# A nanobody against a VapC family ribonuclease

The nanobody in this study covers a patch of helices and loops in the C-terminal part of its target, a VapC toxin family PIN domain ribonuclease from the Terrabacteria group. The surface mixes aromatic and aliphatic side chains with acidic groups and exposed backbone. All structures and binding outcomes described here are computed predictions, and none has been measured in an assay.

Target sequence: MGGRGVVRRQFVDSSFYYALAKEEDPNHQIAAAAAAHKDVMFCTSRYVLAETMSLLTKRASKRTALKIANDVILSVETCLLDVTTTDFVDAWHLFAQYPDWDFDLIDAISFALMHREGIERALTFDYHFEQMGFTALPG

Starting nanobody: QVQLVESGGGLVQPGGRLRLSCAASGFTEPPGNMQWYRQSPGTERELVAAIIGRRDRKDYGDSVKGRFTISRDNAKTTVYLEMNSLKPEDTATYYCSAIKLGTQYWGRGTQVTVSS

Here is the predicted structure of the unmutated complex.
Amino acid sequence: MGGRGVVRRQFVDSSFYYALAKEEDPNHQIAAAAAAHKDVMFCTSRYVLAETMSLLTKRASKRTALKIANDVILSVETCLLDVTTTDFVDAWHLFAQYPDWDFDLIDAISFALMHREGIERALTFDYHFEQMGFTALPG
Amino acid sequence: QVQLVESGGGLVQPGGRLRLSCAASGFTEPPGNMQWYRQSPGTERELVAAIIGRRDRKDYGDSVKGRFTISRDNAKTTVYLEMNSLKPEDTATYYCSAIKLGTQYWGRGTQVTVSS
């Protein structure tokens, strides 16, 4: 128990995967450096996957989208968290509870999931994660 | 036990100024998002101002923009609201709030009354 290394879980948002997938993105180099960390368990959800696939298919190509999906998001090293019916209901309440904040429903699902799992840190370039009291990396 | 304690409310004439303070305690780390809300009887609680993240991004409600300023101390445990050019419409109970890990915490509120 005490001899095991600390494995920190980080929740990965679609803005991070997008930057990682596109070499031309201004955040690409920062995303690539963060993705290389050995002592971090990267977690995400099927909703982030779906959003990432939609964005890359539209703004780059399906080939680019499939590459990041197969090499990173769906790899055995990625913790793909299940989104339960309860998580979705919690996300809806969160979405409705903060009419003054402009995060979308996919963000709300991520927030509900991070809360349930006790994950404090997100890999994202979206300020909404800090808005909801999470730590946004890489910064 | 998380606590948010507001102070600085009171009675002031139109055109006057007040400074509200909110001390946060019981958090293991300072909250990344602290806010001021207000509520008059019979209305919904509305956001007045927020200070967000390690770079202190500041957001304001439209009705107070240019008149109110949110800030916080270096330790990020006390948040302030400087209220200038106060109007009778600003009369409300003002609540300090914080968001940490998706959970919103509330203070008990402090009354601000703008009246001649």

Residues are numbered sequentially along each chain, not by an antibody scheme. At the start, the binder's CDR3 runs along target residues Met132 to Phe134 and reaches Tyr98, His115 and Glu120. CDR2 meets the target's Tyr127, Glu130 and Gln131, while binder residues Gln35, Leu47 and Ala50 gather around its Trp101.

Every substitution is in the binder. Each step is compared with the reference, the best design up to that point.

## 1. Gly53Leu and Gly102Met

Together, Gly53Leu in CDR2 and Gly102Met in CDR3 are predicted to strengthen binding, and the pair becomes the reference. Gly102 offers only a backbone hydrogen bond to the target's Met132. Methionine keeps that bond and extends into a largely hydrophobic site formed by the target's Leu94, Phe111, His115 and Phe134.

Leu53 makes no lasting contact, where glycine grazed target Glu130, but the binder's nearby Arg55 now lies against target Tyr127 and Glu130. Either the new CDR3 packing or an adjustment of CDR2 could account for the gain.

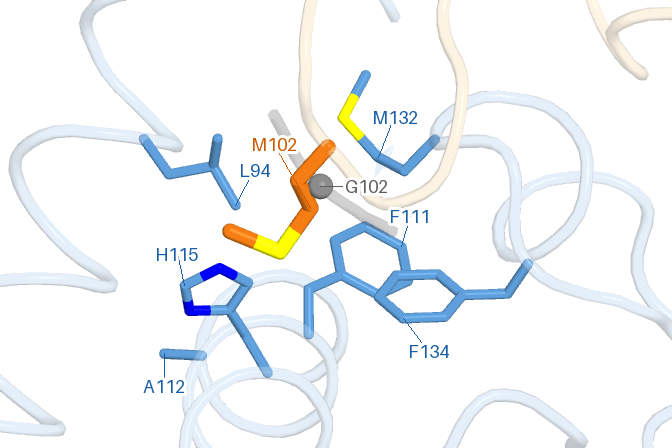
Gly102Met beside Leu94, Phe111, His115 and Phe134, with the old side chain in gray, the new one in orange and target residues in blue. The close-ups each come from a single predicted structure, whose polar contacts are dashed; a bond that most other predictions lack is treated as absent in the text.

## 2. Gly32Asn and Met102Ala

Predicted binding strengthens with Gly32Asn in CDR1 and Met102Ala in CDR3, and both are carried forward. Where glycine hardly reached the target's Glu130, the amide of Asn32 forms a hydrogen bond with it. Ala102 gives up target Phe111 and His115 but retains Leu94, Phe134 and the backbone bond to Met132. A methyl group is evidently compatible with this site, although the effects of the two substitutions cannot be separated.

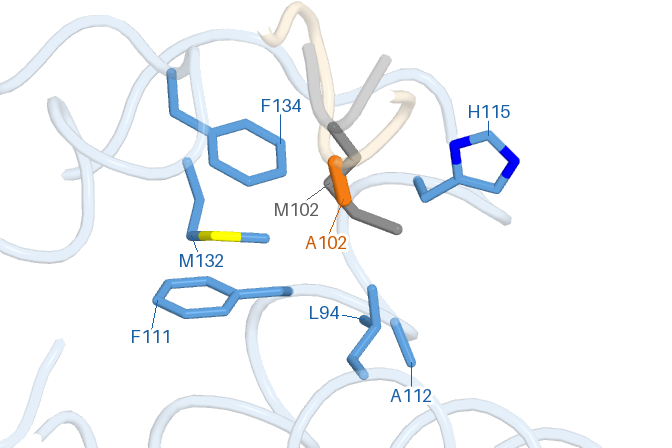
Met102Ala among target residues Leu94, Phe111, His115, Met132 and Phe134.

## 3. Gln35Arg and Gln104Lys

Combining Gln35Arg in CDR1 with Gln104Lys in CDR3 is predicted to weaken binding, so the reference stands. Gln104 hydrogen bonds to the target's Gln97 and Tyr98 and rests on the tyrosine, which lysine only brushes. Arg35 still meets target Trp101, but the binder's Leu47 loses its contact with that ring. Lost packing and the cost of bringing positive charges onto an aromatic surface may both contribute.

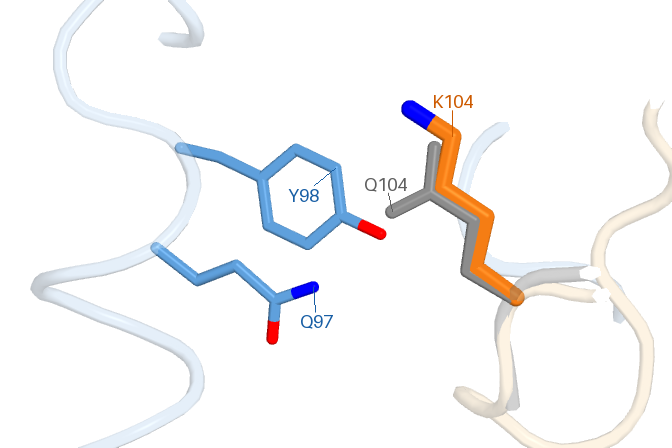
Gln104Lys next to target residues Gln97 and Tyr98.

## 4. Leu101Val

Leu101Val in CDR3 leaves predicted binding essentially unchanged and is not adopted. Like leucine, valine sits against the target's Glu120 and Phe134 and pairs its backbone with Gly133. A backbone hydrogen bond to target His115 gives way to packing on that residue. The position appears to accept a somewhat shorter aliphatic side chain.

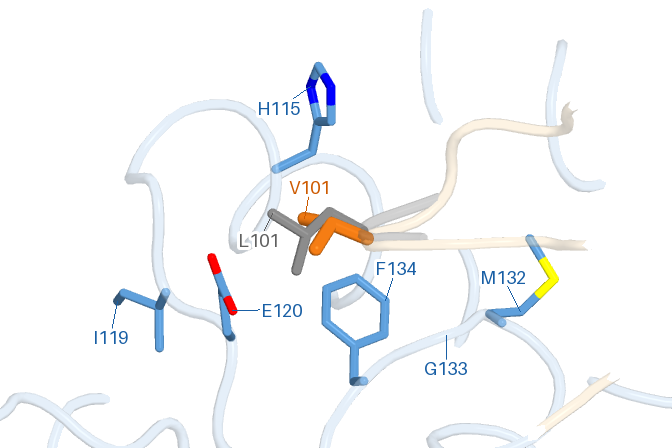
Leu101Val with target residues His115, Glu120, Gly133 and Phe134.

## 5. Asn33Ser

On its own, Asn33Ser in CDR1 is predicted to strengthen binding, and it joins the reference. In the preceding design, Asn33 hydrogen bonds to the backbone of the target's Glu130. Serine bonds instead to the backbone of Gln131 and also packs against that residue. Its short side chain probably lets CDR1 settle more comfortably against this helical turn.

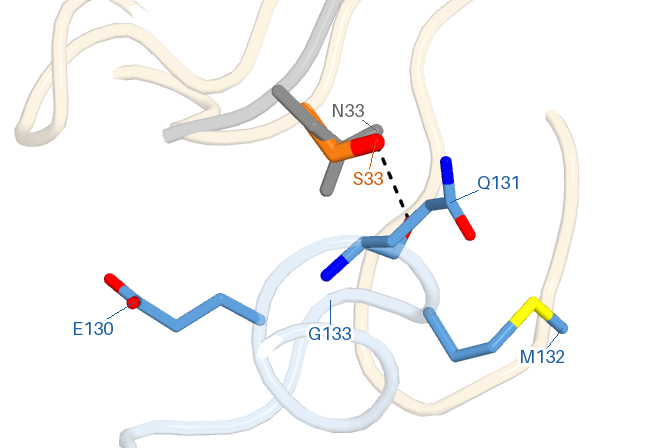
Asn33Ser beside the target segment from Glu130 to Gly133.

## 6. Ile52Lys and Gln104Glu

A large weakening is predicted for Ile52Lys in CDR2 with Gln104Glu in CDR3, and neither is kept. Ile52 spans the target's Tyr127, Glu130 and Gln131, whereas lysine touches only Gln131. The binder's Asn32 and Arg57 also lose their hydrogen bonds to Glu130 and Tyr127. Glu104 holds on to target Tyr98 but not Gln97. The disruption around CDR2 suggests that a flexible, charged chain is a poor replacement for compact isoleucine, though glutamate may share the responsibility.

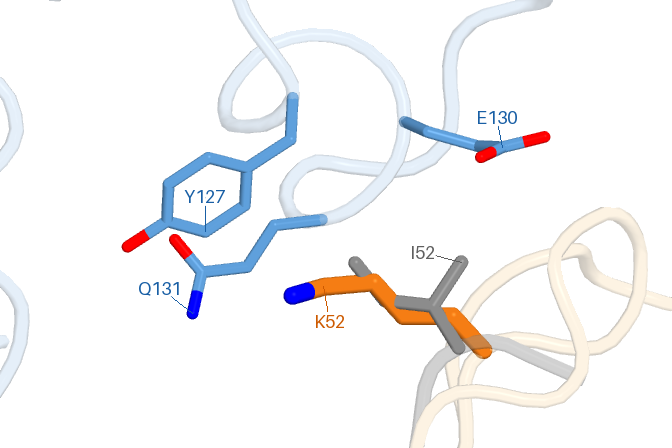
Ile52Lys facing target residues Tyr127, Glu130 and Gln131.

## 7. Ile99Phe and Leu101Ile

The CDR3 pair Ile99Phe and Leu101Ile is predicted to weaken binding and is set aside. Ile99 fits among the target's Tyr98, Trp101 and Met132, and phenylalanine loses the tryptophan. Farther along the loop, the binder's Ala102 leaves target Leu94, and Gln104 releases Gln97. Ile101 makes the same contacts as the tolerated valine of step 4, so the rigid ring at 99 is the likelier cause.

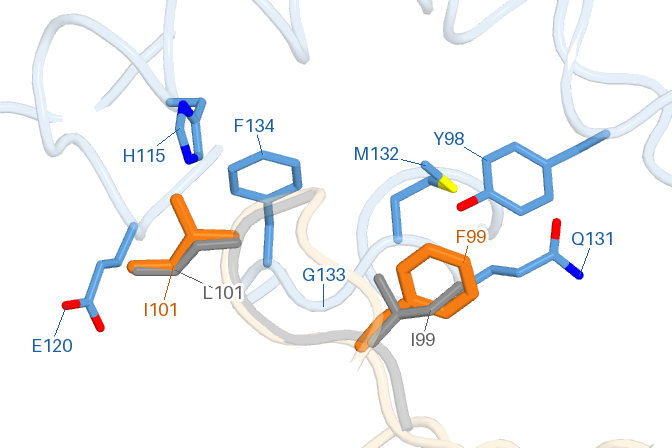
Ile99Phe and Leu101Ile with target residues Tyr98, His115, Glu120, Met132 and Phe134.

## 8. Ala102Phe and Gln104Met

With Ala102Phe and Gln104Met in CDR3, binding is predicted to weaken sharply, and the reference is retained. The complex has no reliable predicted arrangement, so new contacts cannot be assigned. Phenylalanine adds considerable bulk where alanine met the target's Leu94 and Phe134, and methionine lacks the amide that bonded to Gln97 and Tyr98. Which change matters more is unresolved.

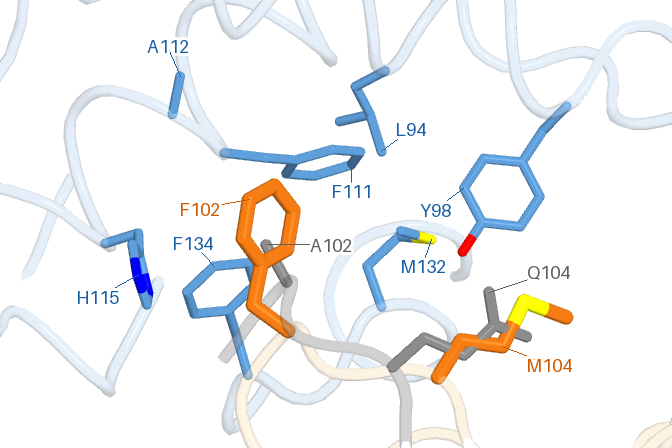
Ala102Phe and Gln104Met near target residues Leu94, Tyr98, Phe111 and Phe134, in an uncertain pose.

## 9. Leu101Gly and Ala102Phe

Leu101Gly with Ala102Phe is predicted to weaken binding greatly, and the pair is discarded. Phe102 reaches the target's Leu94, Phe111, His115, Met132 and Phe134, but the backbone bond to Met132 is gone. Gly101 loses leucine's packing as well as its backbone bonds to target His115 and Gly133. Filling the hydrophobic site apparently cannot compensate for detaching the CDR3 backbone. The ring may push the loop away, the glycine may loosen it, or both.

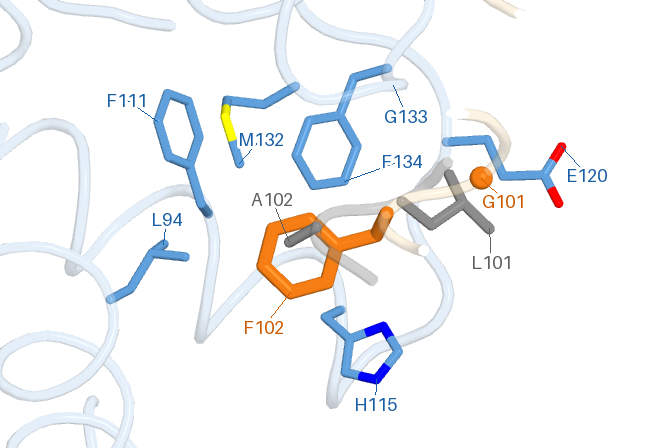
Leu101Gly and Ala102Phe with target residues Leu94, Phe111, His115 and Met132 to Phe134.

## 10. Asn32Arg and Ile99Phe

Asn32Arg in CDR1 and Ile99Phe in CDR3 together give much weaker predicted binding and are not retained. Although arginine could complement the target's Glu130, it only packs there and on Gly133, reaching onward to hydrogen bond with Thr135. The bond from Asn32 to Glu130 is lost. Phe99 again misses target Trp101, as in step 7. The steeper decline here suggests an added cost from arginine.

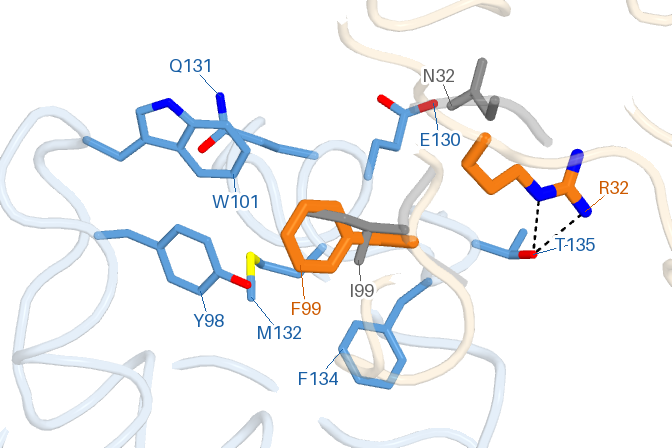
Asn32Arg and Ile99Phe with target residues Tyr98, Trp101, Glu130, Met132 and Thr135.

## 11. Arg57Ala and Gln104Ile

Little change in binding is predicted for Arg57Ala in CDR2 with Gln104Ile in CDR3, and the reference stays. Alanine gives up arginine's hydrogen bond and packing with the target's Tyr127. Isoleucine cannot bond to target Gln97 or Tyr98, but it still lies on the tyrosine ring. Unless opposing effects cancel, these hydrogen bonds contribute little, perhaps because water can replace them.

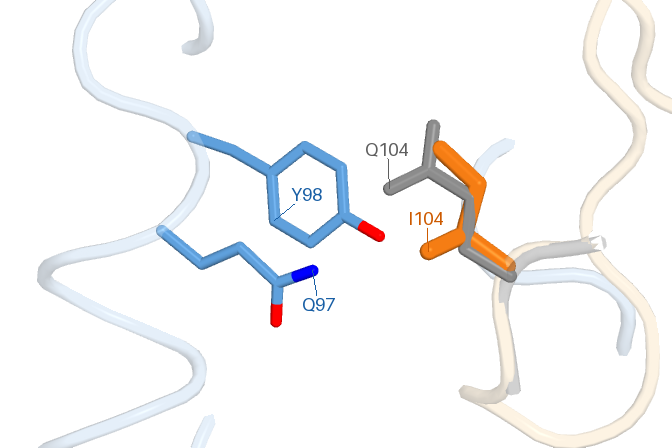
Gln104Ile beside target residues Gln97 and Tyr98.

## 12. Gln35Trp and Lys100Asn

Binding is predicted to weaken severely with Gln35Trp in CDR1 and Lys100Asn in CDR3, so both are dropped. No dependable pose emerges. In the reference, Gln35 packs on the target's Trp101, while Lys100 only skims Met132 and Gly133. Crowding by the large indole at 35 is plausible, but this pair alone cannot establish it.

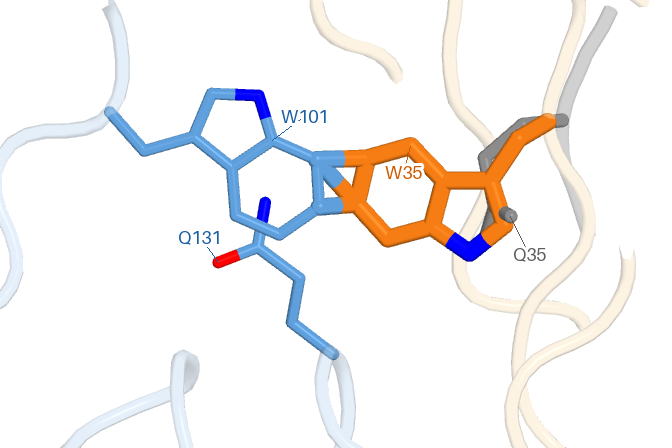
Gln35Trp near target residues Trp101 and Gln131, in an uncertain pose.

## 13. Lys100Asn

Tested alone, Lys100Asn has no appreciable effect on predicted binding and is not adopted. Asparagine, like lysine, makes only glancing contact with the target's Met132 and Gly133. This tolerance points to Trp35 as the main cause of the loss in step 12.

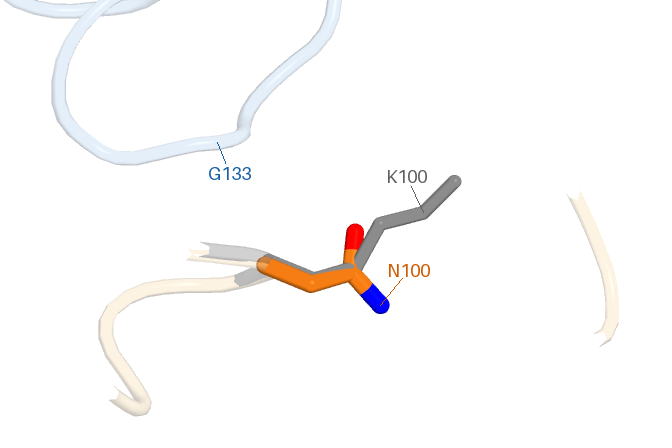
Lys100Asn next to target residue Gly133.

## 14. Arg57Tyr

Predicted binding holds level with Arg57Tyr in CDR2, leaving the reference unchanged. Tyrosine reproduces both the hydrogen bond and the packing with the target's Tyr127, although the binder's Ile52 loses that ring and Arg55 no longer packs on Glu130. Taken with step 11, this suggests that position 57 is permissive.

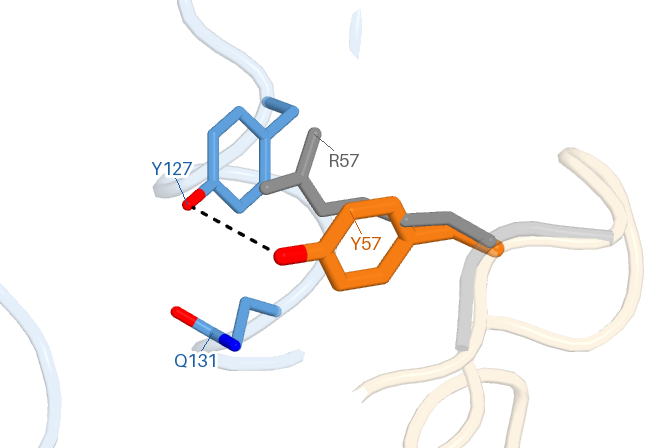
Arg57Tyr with target residues Tyr127 and Gln131.

## 15. Asp59His and Lys100Asn

Asp59His in CDR2, paired with Lys100Asn, is predicted to weaken binding and is not kept. Asp59 lightly touches the target's Gln131, histidine makes no persistent contact, and Asn100 remains marginal. Elsewhere, the binder's Ile52 and Ala102 lose target Tyr127 and Leu94, respectively. Since Asn100 alone is neutral, His59 is the probable cause, but its own contacts do not explain why.

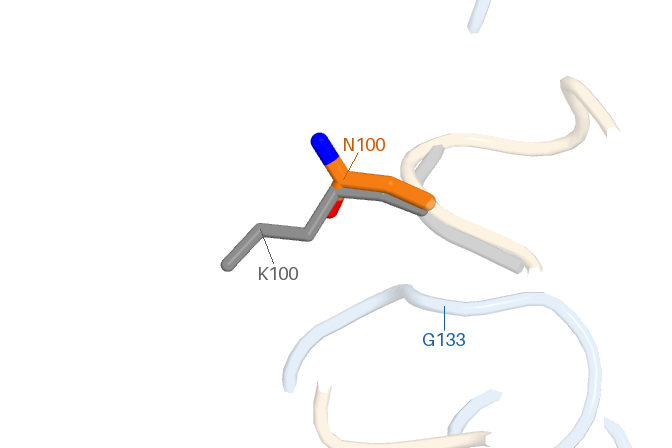
Lys100Asn beside target residue Gly133, in the design that also carries Asp59His.

## 16. Arg55Tyr

Arg55Tyr in CDR2 is predicted to neither strengthen nor weaken binding appreciably, and arginine stays. Both side chains pack on the target's Tyr127 and Glu130, but only arginine forms a salt bridge with the glutamate. The charge pair seems dispensable when an aromatic ring covers the same surface, possibly helped by new packing of the binder's Asn32 on target Glu130 and Gly133.

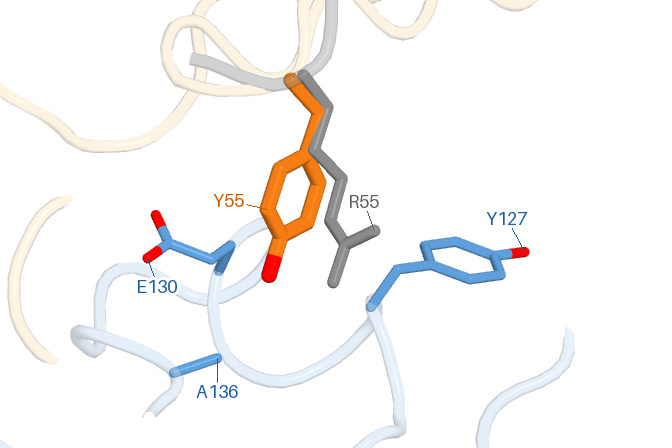
Arg55Tyr with target residues Tyr127, Glu130 and Ala136.

## 17. Asn32Leu and Ser33Asn

The CDR1 pair Asn32Leu and Ser33Asn is predicted to weaken binding substantially and is rejected. Leucine cannot hydrogen bond to the target's Glu130 and lies against Gly133 and Phe134 instead. Asn33 makes the same contacts with target Gln131 as serine, yet it reverses the favorable substitution of step 5, so its size may matter more than its bonding partner. Both changes probably contribute.

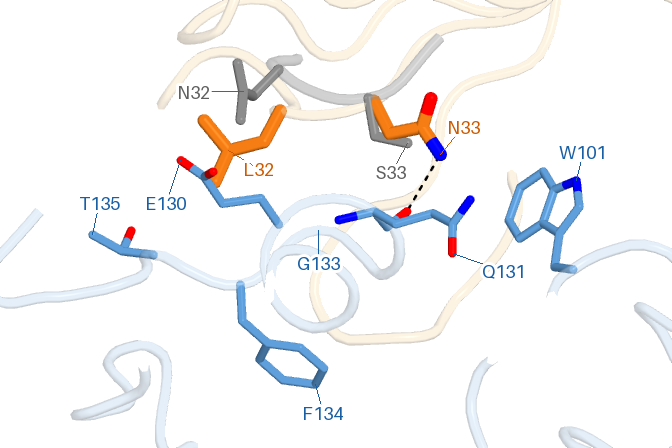
Asn32Leu and Ser33Asn with target residues Trp101, Glu130, Gln131, Gly133 and Phe134.

## The resulting design

The best design is the reference established in step 5: QVQLVESGGGLVQPGGRLRLSCAASGFTEPPNSMQWYRQSPGTERELVAAIILRRDRKDYGDSVKGRFTISRDNAKTTVYLEMNSLKPEDTATYYCSAIKLATQYWGRGTQVTVSS

It differs from the start by Gly32Asn, Asn33Ser, Gly53Leu and Gly102Ala. It is predicted to bind far more strongly, and its interface is modelled with confidence.

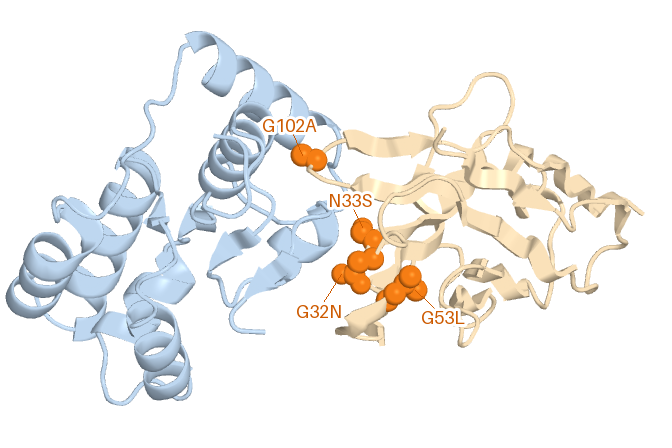
The whole final complex, with the target in pale blue, the binder in pale orange and side chains that differ from the start as orange spheres.

## What this target wants from a binder

The predictions favor a CDR3 whose backbone at 101 and 102 stays paired with the target's Gly133 and Met132. Leucine or valine suits binder position 101, and alanine suffices at 102, facing target Leu94 and Phe134. Isoleucine is favored at 99, among the target's Tyr98, Trp101 and Met132, with binder Gln35 and Leu47 also covering the tryptophan.

Around the target's Glu130 and Gln131, the predictions favor small polar residues in CDR1, Asn32 and Ser33, alongside compact, hydrophobic Ile52 in CDR2. Binder positions 55, 57 and 100 allow more variety, and 104 appears to accept glutamine or isoleucine against target Tyr98.

The changes to avoid, with the caution that all were tested in pairs, are large rings at 35, 99 or 102, glycine at 101, arginine or leucine at 32, histidine at 59, and new charges at 35, 52 or 104. Across this surface, the predictions favor close fit and intact backbone pairing over added bulk.